# Fitting a minibinder to the ATP synthase epsilon chain

The binder covers a surface of the ATP synthase epsilon chain made of largely nonpolar strands, bordered by polar and charged loops. It has 64 residues and lays two helices across this surface.

Target sequence: MSTNIFFLQVLASNKIFYKGRCQKLIIPLEDGEKAVLPHHEDMVIAVSVGEMRLMDEDGQWIHAVVGKGFIQIINNRVTLLVDTAEHPEEIDERRAEEARERAAEQLRQSKSLQEHSHFEASLARSLARLRTKHKHDV

Starting binder: DDEEEIREIRKVWKKYKREFEYLYDEFLKESRKGDSKERRKLAQEVVRLFKKFLEAKRKEDERQ

All structures and changes in binding described here are computed predictions, unconfirmed by measurement. Each design adds mutations to the baseline, the best binder so far, and only an improvement is carried forward.

## Helix 2 and the target's N-terminal strands

Binder V47 grazes target V44 and Q72, while K57 rests on target I16. How do V47A and K57Y change affinity? They are predicted to raise it, and both enter the baseline. A47 only brushes target Q72, but Y57 lies against target L11 and I16 and hydrogen-bonds to the A12 backbone, a bond that binder W13 loses. The ring plausibly covers this nonpolar patch better than lysine, though either mutation could contribute.

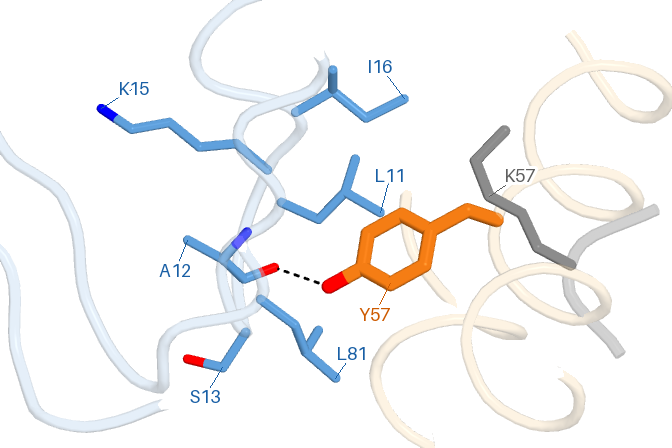
K57Y, with the old side chain gray, the new one orange, and target residues including L11, A12 and I16 blue. These views use one predicted model apiece and draw its polar contacts as dashes; the text counts only contacts that most of the models share.

## Helix 1 across the central strands

Binder Y24 covers target A46, V47 and K68 through F70, hydrogen-bonding to the V47 backbone; R32 forms a salt bridge with target E30. Do Y24L and R32Y make binding tighter, looser or the same? Looser, by prediction. L24 loses target V47, and Y32 finds no steady partner, suggesting that one or both polar links matter.

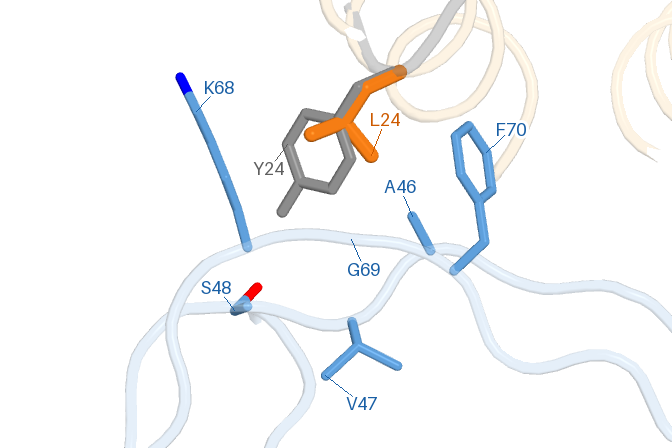
Y24L beside target A46, V47 and F70.

Binder F20 sits against target K68, G69, F70 and L81, and F53 also meets that leucine. With F20L and F53Y, would the complex be more or less stable? Less stable, in the model. Y53 keeps its contact, but L20 reaches only target F70, probably filling the site less fully than a ring.

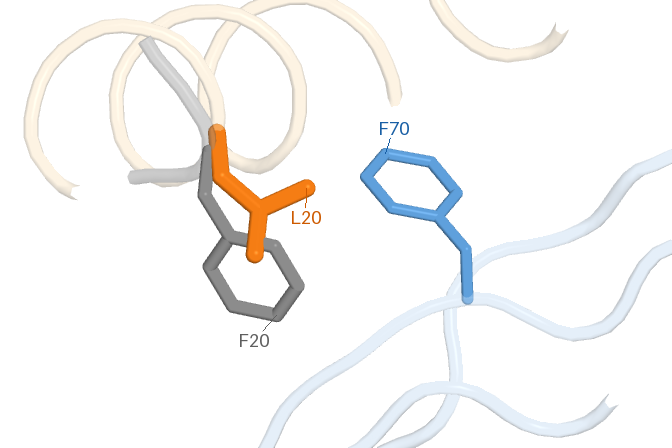
F20L near target F70, with the old binder laid onto the new pose.

Binder F27 lies on target V44, I45 and F70, sharing the last with F20. Would F20S and F27D be a step backward? Yes, predicted binding worsens greatly. The binder cannot be placed reliably, so its new contacts are unknown. Swapping two rings for small polar groups, one charged, likely strips away much of the hydrophobic interface.

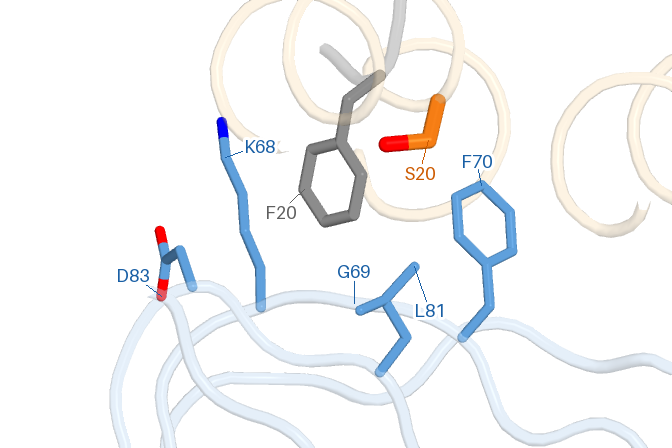
F20S laid onto the earlier pose, near target G69, F70 and L81.

## Around the target's A12 and S13

Binder Y57 touches target L11, I16 and the A12 backbone, while F20 occupies its central site. Is F20L with Y57N deleterious to binding? Yes, severely so in the prediction. L20 again retains only target F70, and N57 trades the tyrosine's contacts for a hydrogen bond to target Q9. Binder W13 regains its bond to target A12, apparently too little to offset the lost packing.

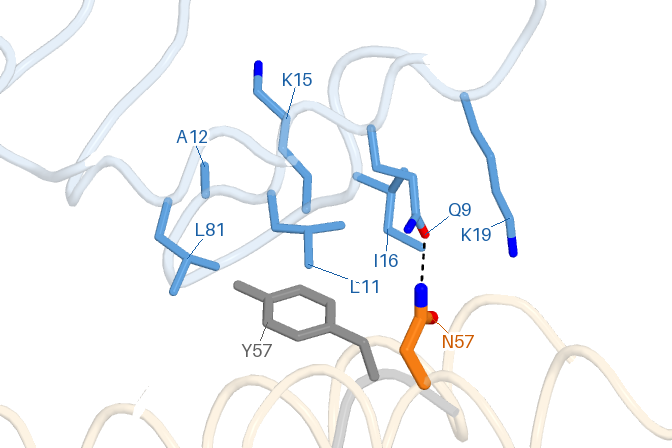
Y57N among target Q9, L11, A12 and I16.

Binder W13 spans target A12, S13, L81, V82 and D83; L54 skims target Q9, L11 and T79. If W13N and L54V were the only differences from the baseline, would binding remain the same? No, it is expected to fall sharply. V54 remains peripheral, while N13 keeps only target S13, pointing to the missing indole ring as the likelier cause.

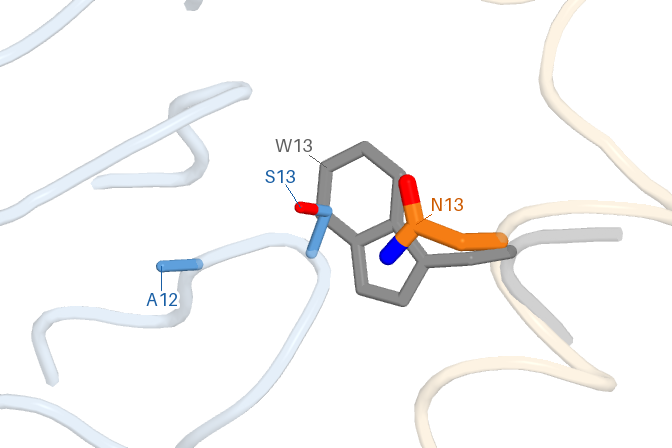
W13N near target A12 and S13, with the old binder laid onto the new pose.

Binder I9 leans on target S13, beside the A12 backbone that binder Y57 engages. How do I9V and Y57H change affinity? They are predicted to lower it greatly. V9 makes only glancing contact, and H57 keeps target L11 and I16 without the hydrogen bond. Both replacements may be too short.

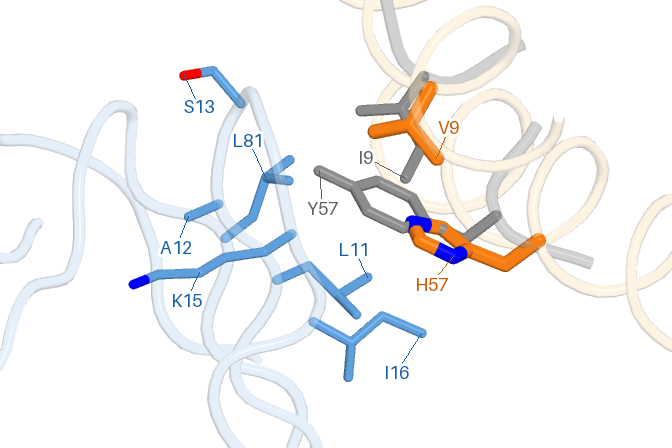
Y57H and I9V around target L11, A12, S13 and I16.

## The hydrophobic center and its rim

Binder F20 reaches from target K68 to L81, and R32 pairs with target E30. What is the verdict on F20V with R32K: tighter, looser or the same binding? Much looser, as computed. V20 scarcely reaches target F70, K32 has no steady contact, and binder L28 leaves target A46. Lost bulk probably hurts, and retaining the charge does not preserve the salt bridge here.

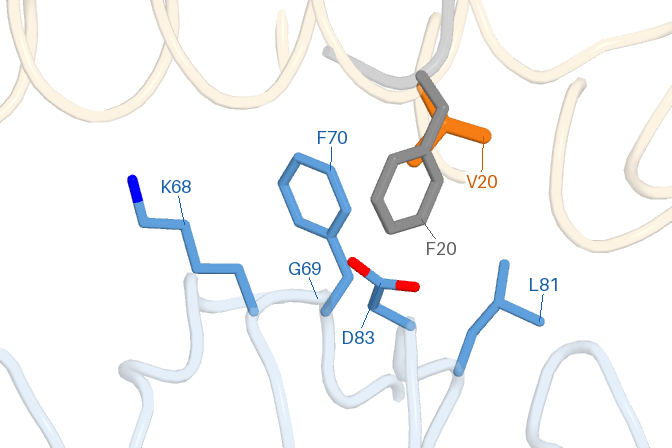
F20V facing target K68, F70 and L81.

Binder F50 rests on target F70, Q72, T79 and L81, away from the R32 salt bridge. With R32F and F50Y, would the complex be more or less stable? Far less stable, by prediction. F32 loses target E30, whereas Y50 keeps its packing and adds hydrogen bonds to the target backbone at F70, T79 and L81. These may not repay the lost bridge or the cost of burying a hydroxyl.

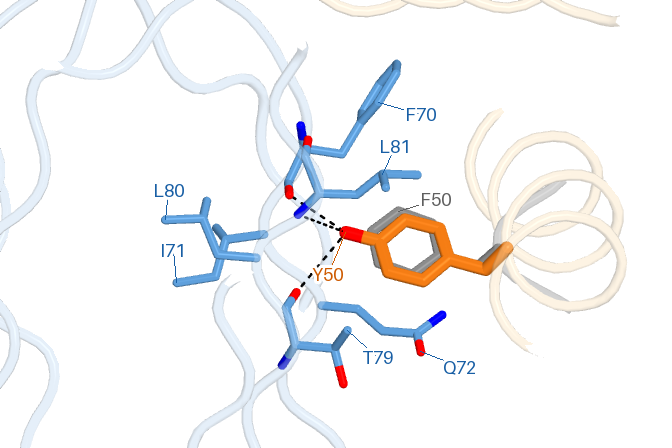
F50Y against target F70, Q72, T79 and L81.

Binder I9 and W13 both meet target S13, with the tryptophan extending to target L81 through D83. Would I9Q and W13L be a step backward? Yes, a large one for modelled binding. The glutamine makes no lasting contact, and L13 merely brushes target S13. Hydrophobicity alone seems unable to replace a broad ring.

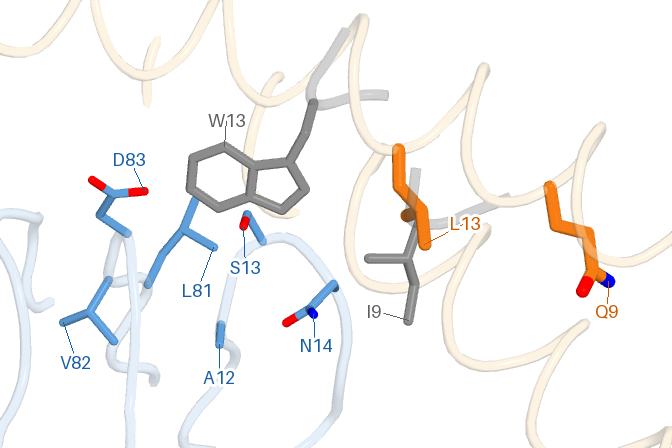
W13L and I9Q near target S13, L81 and D83.

Binder V46 nestles against target V44 and F70, while W13 bridges target S13 and L81. Is W13L with V46W deleterious? Yes, predicted binding suffers badly. The binder shifts pose: L13 hardly touches target L81, and W46 meets target A46, G69, F119 and L123. Losing one anchor while crowding a small site could explain the move.

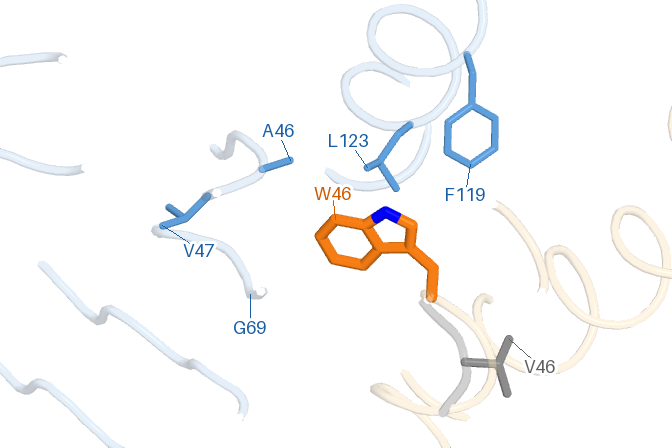
V46W near target A46, G69, F119 and L123, with the old binder laid onto the new pose.

Binder F20 and V46 both press nonpolar side chains against target F70. With only F20Y and V46T changed, would binding remain the same? No, it is expected to decrease steeply. Y20 lies on target F70 and L81 and hydrogen-bonds to the K68 and L81 backbones; T46 keeps valine's contacts. Stripping water from two hydroxyls may cost more than the new bonds return.

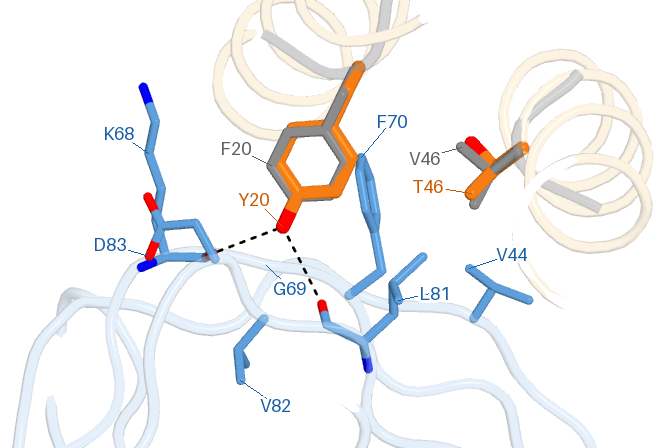
F20Y and V46T beside target V44, K68, F70 and L81.

Binder F27 covers target V44 and I45 and, like F20, touches target F70. How do F20Y and F27L change affinity? The prediction is that they lower it. Y20 again forms its backbone bonds, and L27 keeps the ring's partners while adding target A46. The contacts offer no clear explanation, though Y20 does lose packing against target K68 and G69.

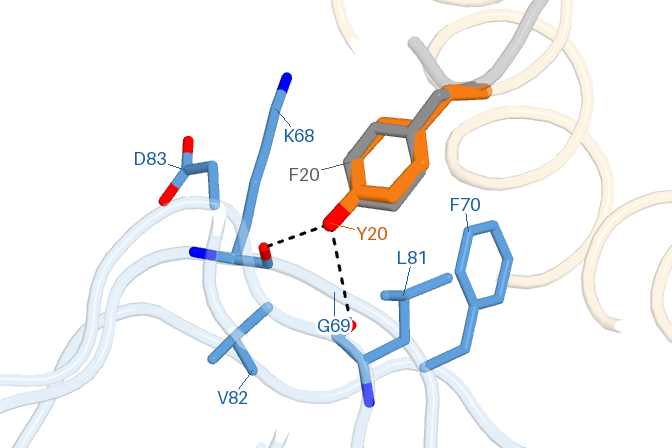
F20Y among target K68, G69, F70 and L81.

## Along helix 2

Binder F50 covers target F70, Q72, T79 and L81, while D61 only just reaches target K19. Do F50M and D61E give tighter, looser or the same binding? Tighter, by prediction, and both join the baseline. M50 gives up target F70 but keeps the rest. E61 lies against target I16 and K19, forming a salt bridge with the lysine, and binder L54 settles onto target T79. Glutamate's reach or methionine's flexibility may help; their effects cannot be separated.

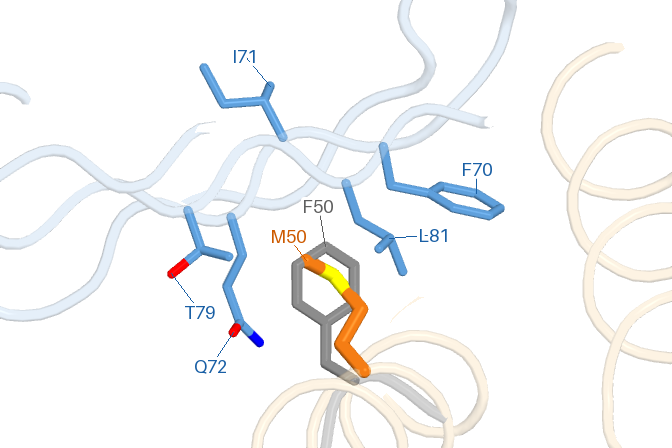
F50M beside target F70, Q72, T79 and L81.

Binder I9 touches target S13, and V46 fits against target V44 and F70. With I9F and V46W, would the complex be more or less stable? Far less stable, as computed. No trustworthy binding arrangement emerges, so crowding by the larger rings is only a plausible guess.

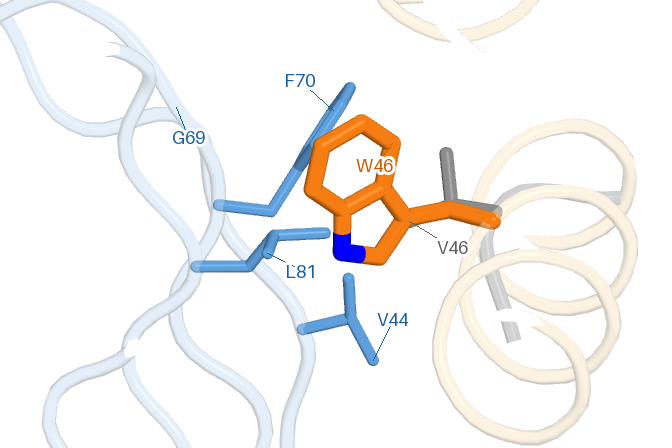
V46W laid onto the earlier pose, near target V44 and F70.

## Helix 1 against the target's loops

Binder W13 now covers target S13 and L81 through D83, and R32 still pairs with target E30. Would W13F and R32K be a step backward? Yes, predicted binding worsens markedly. K32 keeps the salt bridge this time, but F13 contacts target A12, S13 and L81, missing V82 and D83. Binder E61 also loses packing. The smaller ring is a likely contributor.

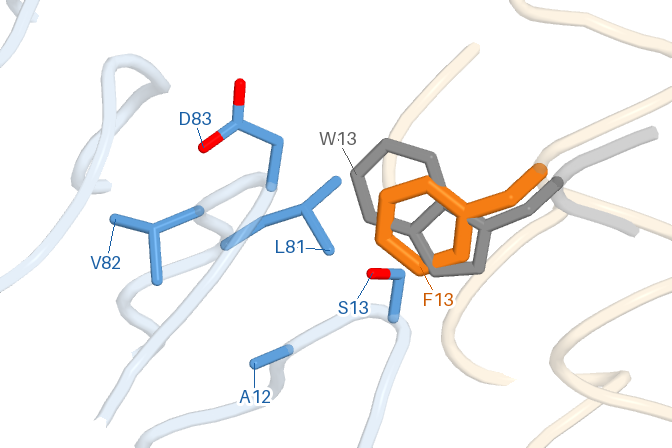
W13F among target A12, S13, L81, V82 and D83.

Binder I6 rests on target N14, near where W13 meets target S13. Is I6S with W13F deleterious to binding? Yes, strongly so in the model. S6 hydrogen-bonds to the target N14 backbone, and binder R10 gains a backbone bond with target S13. However, F13 misses target V82, and binder E61 loses packing against target K19. The added bonds seem a poor exchange for close fit.

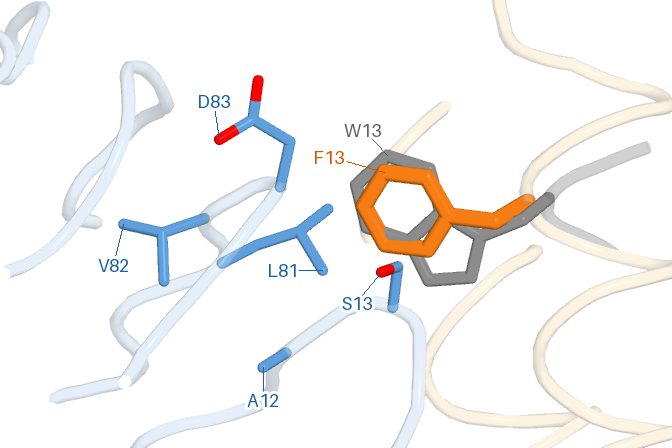
W13F facing target S13, L81, V82 and D83.

## The whole interface

The best design carries V47A, F50M, K57Y and D61E, and is predicted to bind far better than the starting binder, with a confidently modelled interface.

Final binder: DDEEEIREIRKVWKKYKREFEYLYDEFLKESRKGDSKERRKLAQEVARLMKKFLEAYRKEEERQ

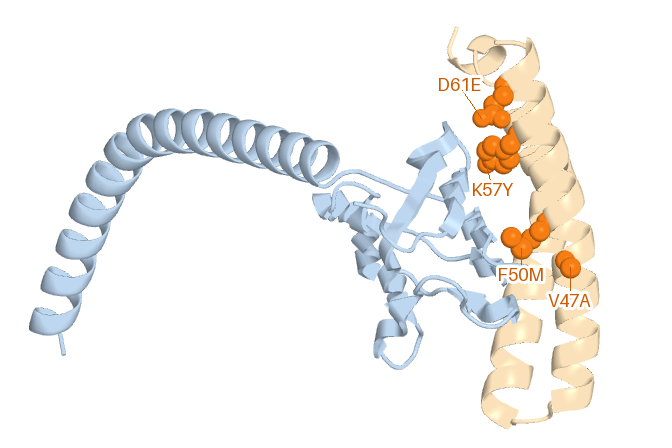
The final complex, with the target pale blue, the binder pale orange and side chains that differ from the start as orange spheres.

Because the mutations come in pairs, preferences at single positions are inferences. The predictions favor an aromatic face on binder helix 1: W13 between target S13 and D83, F20 over target F70 and L81, Y24 bonded to the target V47 backbone, and F27 beside target V44. On helix 2 they favor compact, nonpolar V46, flexible M50, and Y57, which combines packing with a backbone hydrogen bond. At the rim, they favor aliphatic I6 and I9, plus long charged side chains: R32 for target E30 and E61 for target K19.

The predictions disfavor shrinking the rings at binder positions 13, 20 and 57, putting tryptophan at 46, or giving up the salt bridge at 32. Designs that add hydroxyls to the nonpolar center also fare worse, even when they gain hydrogen bonds.